User: How can a helical minibinder grip a site that mixes acidic side chains, hydrophobic patches and exposed loop backbone? The target is a DUF86 domain-containing protein from Thermoactinomycetaceae.

Target: MIYDVDTERIEIQLDYLEQCIRVMQETLEDLTQKPGLVSFFAASRAVHIAVECVIDVGSVMIDGFIMRDPGGYLDIIDILEDEQVVPSDGTGRLKEWVRLRDRLVRRYHEVDHEELASHLKDIGVFTAYTDWVRDYLTRELGPAYPKRKEGSR

Starting binder: DDEEEDKELKELYKKIKKEFKKIKKKKDKKKNEFYFNAVNRLLNRYKRFLKDLKKFKKKGKKKKAKKTRKKIHRLYIRLRILLEILKSN

Model: It has to pair charges, cover greasy surfaces and supply hydrogen bonds. Initially, binder R41 and R45 on helix 2 pair with target E140 and E83, while K71 and R74 on helix 3 pair with target D69 and D63. Hydrophobic side chains cover target I2, Y3 and I66. All structures and binding changes here are computed, not measured. Each step edits the parent sequence, the best binder so far, and only improvements carry forward.

User: What do R45P, R48S and L75V do?

Model: Predicted affinity decreases sharply, and no reliable complex emerges. In the parent, R45 bonds to target E83, Y136 and the F65 backbone, while L75 rests against target I66. Proline cannot make those bonds and probably distorts helix 2, though any of the edits may contribute.

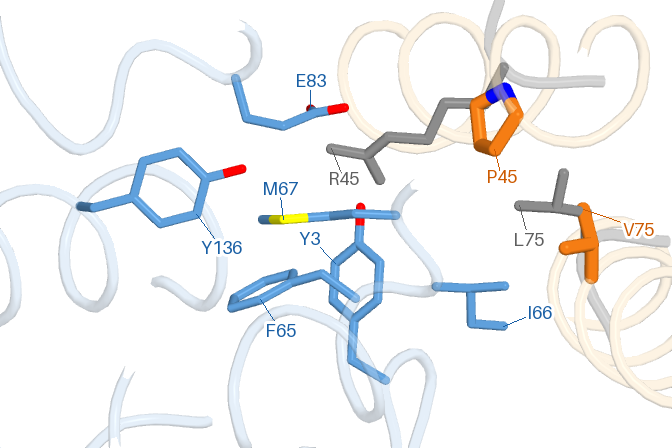
R45P and L75V near target F65, I66, E83 and Y136, with old side chains gray, new ones orange and target residues blue. Here and below, any dashes link polar atoms that lie close in one sampled model; the text counts only contacts that most of the models share.

User: And R41K, L42K and Y76N?

Model: Computed binding is about level, so the parent stays. K41 preserves the salt bridge to target E140, and position 76 remains off the interface. Binder residue 42 leaves target Y3 and R45 releases target Y136, at no evident net cost.

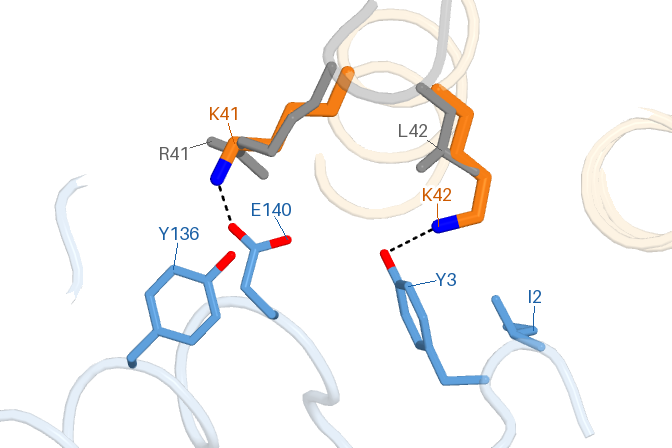
R41K and L42K beside target Y3, Y136 and E140.

User: What about F34Y, R45N and L82F?

Model: This variant is predicted to bind worse. Y34 gains a hydrogen bond to the target's E140 backbone but loses I2 and G142, while F82 adds contact with target Y3. N45 replaces the salt bridge to target E83 with a neutral hydrogen bond, a plausible cost.

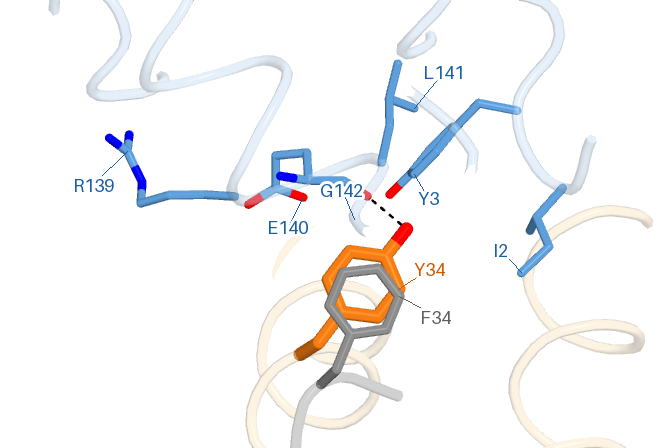
F34Y among target I2, E140, L141 and G142.

User: How do R41M, K71A and R78K fare?

Model: The calculation strongly disfavors them and cannot place the binder confidently. Methionine and alanine remove the charges that pair with target E140 and D69, which may loosen both helices. Lysine also shortens the side chain reaching the target's I2 backbone.

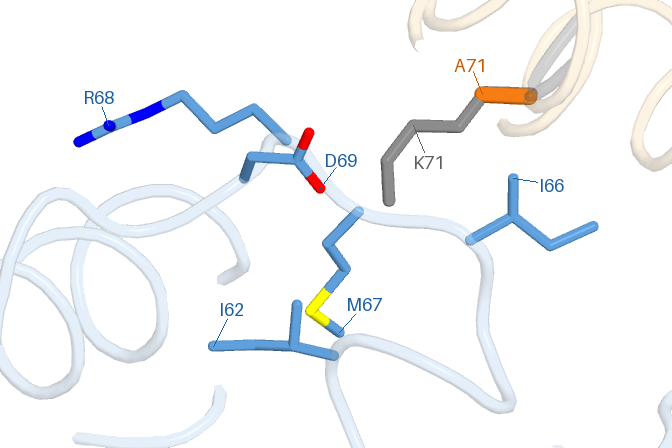
K71A, overlaid on the parent's pose, near target I66, M67 and D69.

User: Suppose the edits are R41N, K67L and K71I?

Model: Computed binding goes down steeply, with the pose uncertain. The partners of target E140 and D69 again become neutral, as does K67, which grazes D69 in the parent. This suggests that those acids need suitable partners.

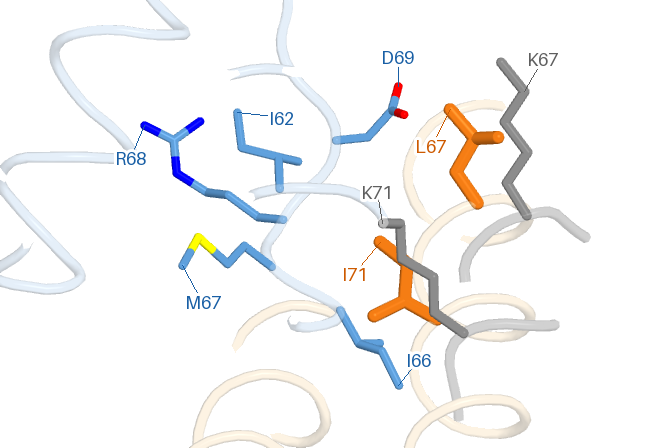
K71I and K67L near target I66, M67 and D69.

User: What happens with A38I, K71R and Y76I?

Model: Predicted affinity increases, and this becomes the parent sequence. Unlike alanine, I38 reaches target I2 and Y3. R71 retains lysine's contacts with target I66, M67 and D69, and I76 makes no lasting contact. The added hydrophobic packing is the likeliest explanation, although it is not isolated.

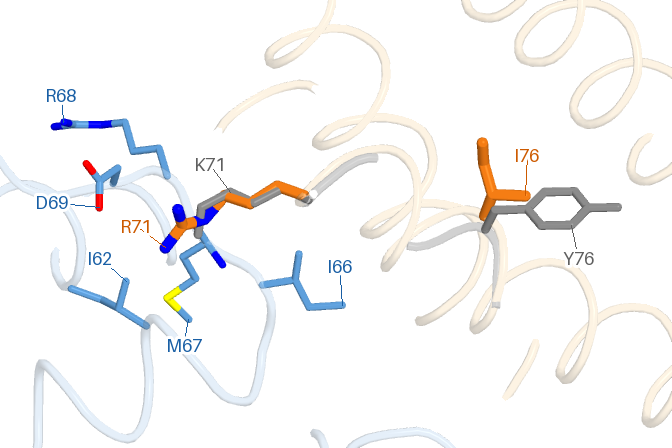
K71R and Y76I, shown with target I66, M67 and D69.

User: How about F34Y, R41K and R71M?

Model: The step is disfavored by the calculation. M71 still touches target I66 but cannot bond to D69 or the M67 backbone. Y34 trades some packing for hydrogen bonds to the target's E140 and L141 backbone. K41 keeps its salt bridge, so the other edits seem likelier causes.

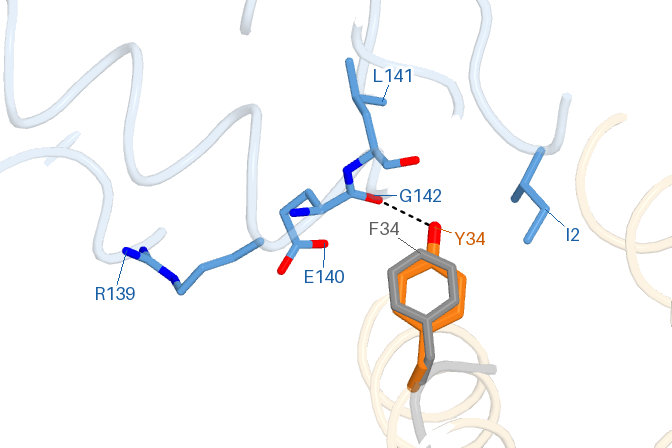
F34Y beside target E140, L141 and G142.

User: And N37R, K67R and R71H?

Model: Computed binding goes up, and all three edits carry forward. R67 maintains the salt bridge that K67 makes to target D69 in the parent. H71 hydrogen-bonds to and leans on that acid, giving up arginine's salt bridge and its contacts with target I66 and M67. R37 only brushes target R139. The contacts do not clearly explain the gain.

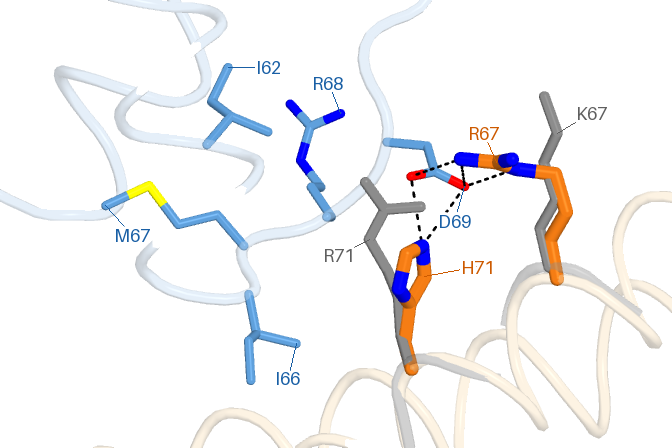
R71H and K67R around target I66, M67 and D69.

User: What follows from I38T, H71A and L75K?

Model: The variant is predicted to bind far worse, with no dependable pose. Threonine offers less hydrophobic surface to target Y3, alanine cannot hydrogen-bond to target D69, and lysine would put charge against target I66. Each could hurt.

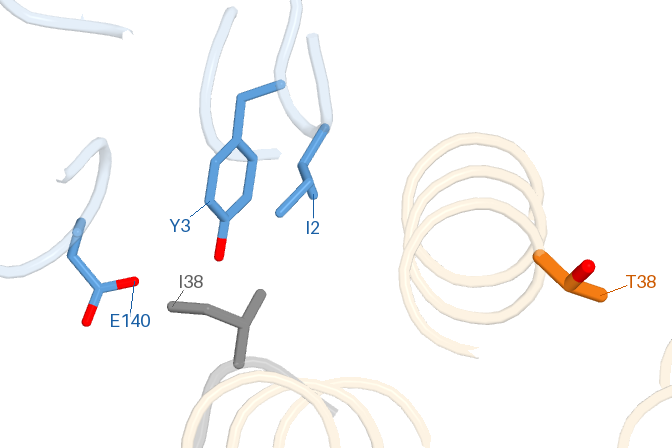
I38T, overlaid on the parent's pose, near target I2, Y3 and E140.

User: What do E33A, R41K and F49Y give?

Model: Predicted affinity is essentially unchanged, so they are not kept. Y49 exchanges packing against target I66 for hydrogen bonds to that loop's backbone. K41 still pairs with target E140 and takes over target Y136 from binder R45. Position 33 stays out of contact. Gains and losses may cancel.

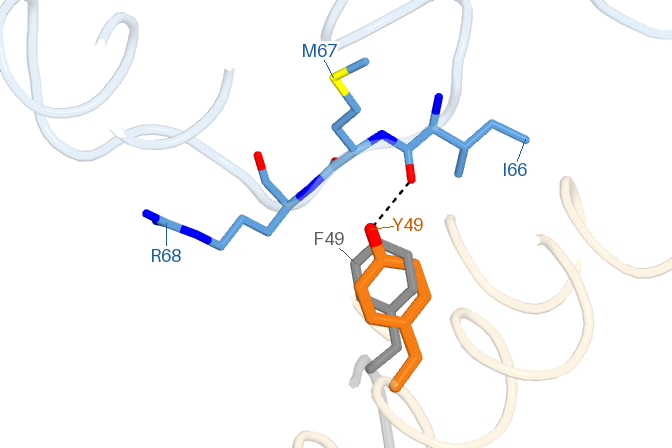
F49Y against target I66, M67 and R68.

User: And R37Q, R48N and L75F?

Model: Computed binding drops a long way. N48 loses the parent's salt bridge to target E83, and Q37 makes no stable contact. Despite its size, F75 scarcely reaches target I66, suggesting that a rigid ring fits there less well than leucine.

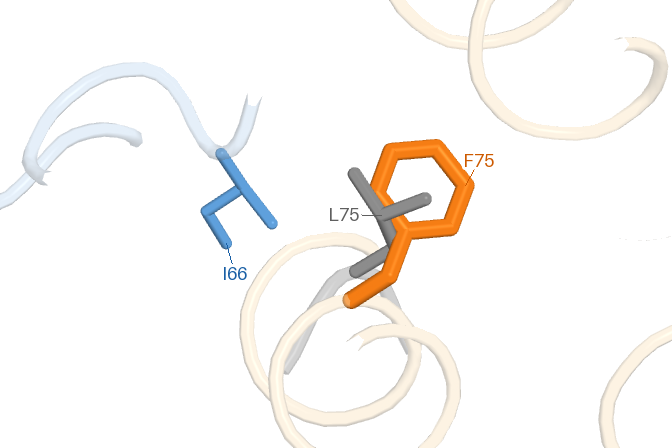
L75F beside target I66.

User: How do R41K, F49Y and L83F compare?

Model: They are favored by the calculation and enter the parent sequence. K41 again bonds to target Y136 and E140, Y49 bonds to the target's I66 and R68 backbone, and binder R37 gains a salt bridge to E140. Much of this also occurs in the neutral step with E33A. F83 has no persistent target contact, so the difference is largely unexplained.

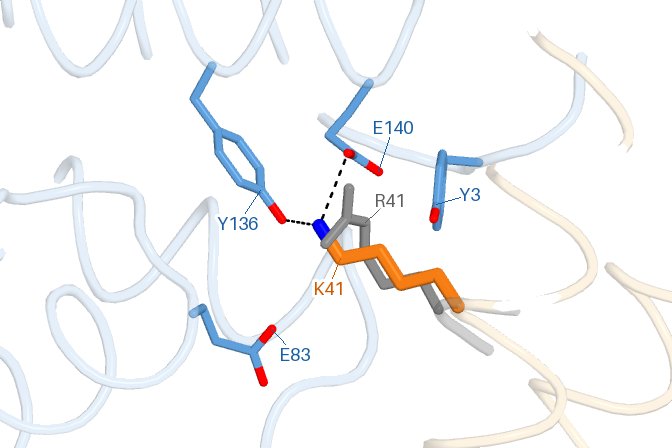
R41K among target Y3, E83, Y136 and E140.

User: What about K41M, R78Y and L82D?

Model: Predicted affinity decreases greatly, and the binder's placement becomes unreliable. M41 cannot form the salt bridge to target E140. At target I2, tyrosine replaces an arginine that bonds to the backbone, and aspartate replaces a hydrophobic partner, probably a poor match.

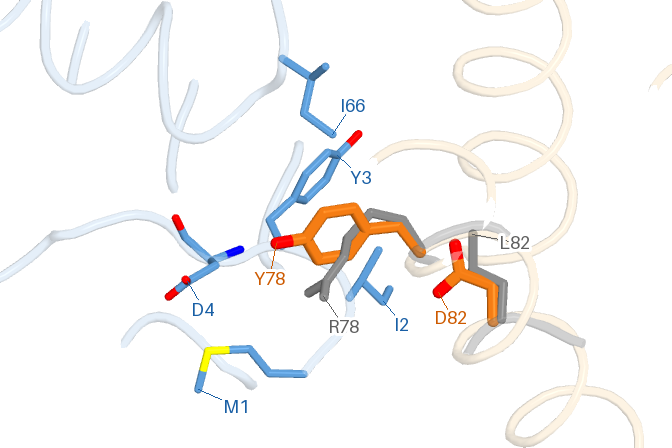
R78Y and L82D, overlaid on the parent's pose, near target I2, Y3 and D4.

User: What comes of R37Y, L42I and R48N?

Model: Computed binding goes down. I42 keeps contact with target Y3, but Y37 turns a salt bridge to target E140 into a hydrogen bond and packing, and N48 lets go of target E83. Lost charge pairing is the probable cause.

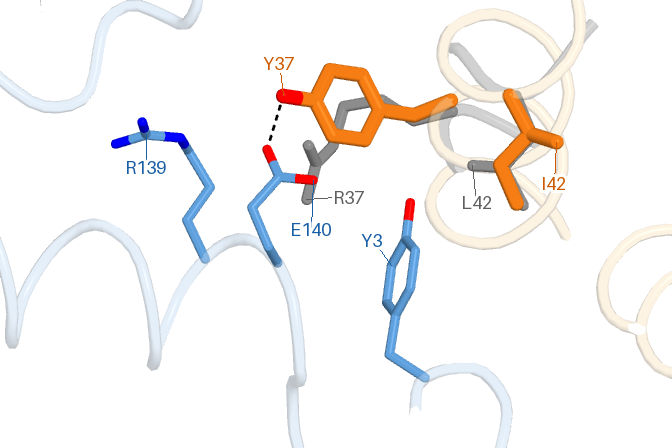
R37Y and L42I near target Y3, R139 and E140.

User: And L42Y, Y49E and R78K?

Model: This variant is predicted to bind much worse. E49 loses tyrosine's hold on the target loop and brings negative charge toward an acidic site. Y42 leaves target Y3 for the F65 backbone, and binder F34 slips off target L141 and G142. K78 retains the bond to target I2, so it seems less suspect.

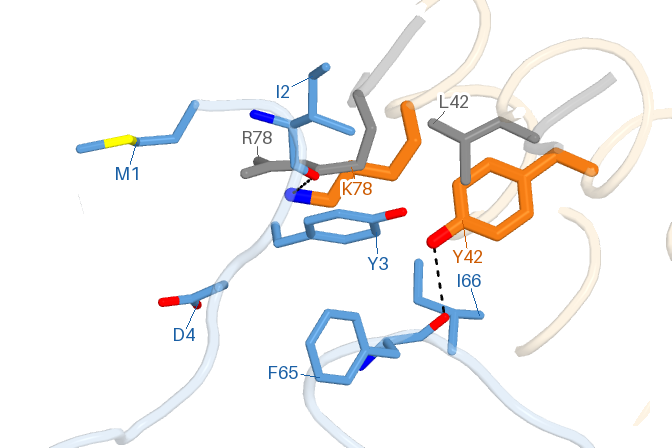
R78K and L42Y near target I2, Y3, F65 and I66.

User: Which design is best overall, and what does this target want?

Model: The current parent, predicted to bind far better than the start, carries N37R, A38I, R41K, F49Y, K67R, K71H, Y76I and L83F.

Final binder: DDEEEDKELKELYKKIKKEFKKIKKKKDKKKNEFYFRIVNKLLNRYKRYLKDLKKFKKKGKKKKAKRTRKHIHRLIIRLRILFEILKSN

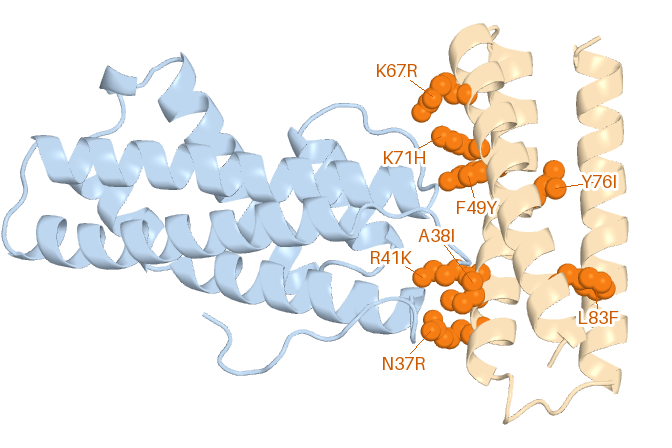
The final complex, with the target pale blue, the binder pale orange and changed side chains as orange spheres.

Because the edits come in groups, individual preferences are inferences. The predictions favor positive binder side chains facing the target's acids: R37 and K41 at E140, R45 and R48 at E83, R67 at D69, and R74 at D63. They also favor hydrogen-bond donors, with binder H71 at target D69, and binder Y49 and R78 at exposed loop backbone.

For the hydrophobic patches, they favor binder F34, Y35, I38 and L82 around target I2 and Y3, and binder L75 on target I66. Disfavored variants point to what to avoid in the binder: neutralizing the acids' partners, proline in helix 2, tyrosine at 34, nonpolar residues at 71, lysine or phenylalanine at 75, and acidic residues at 49 or 82.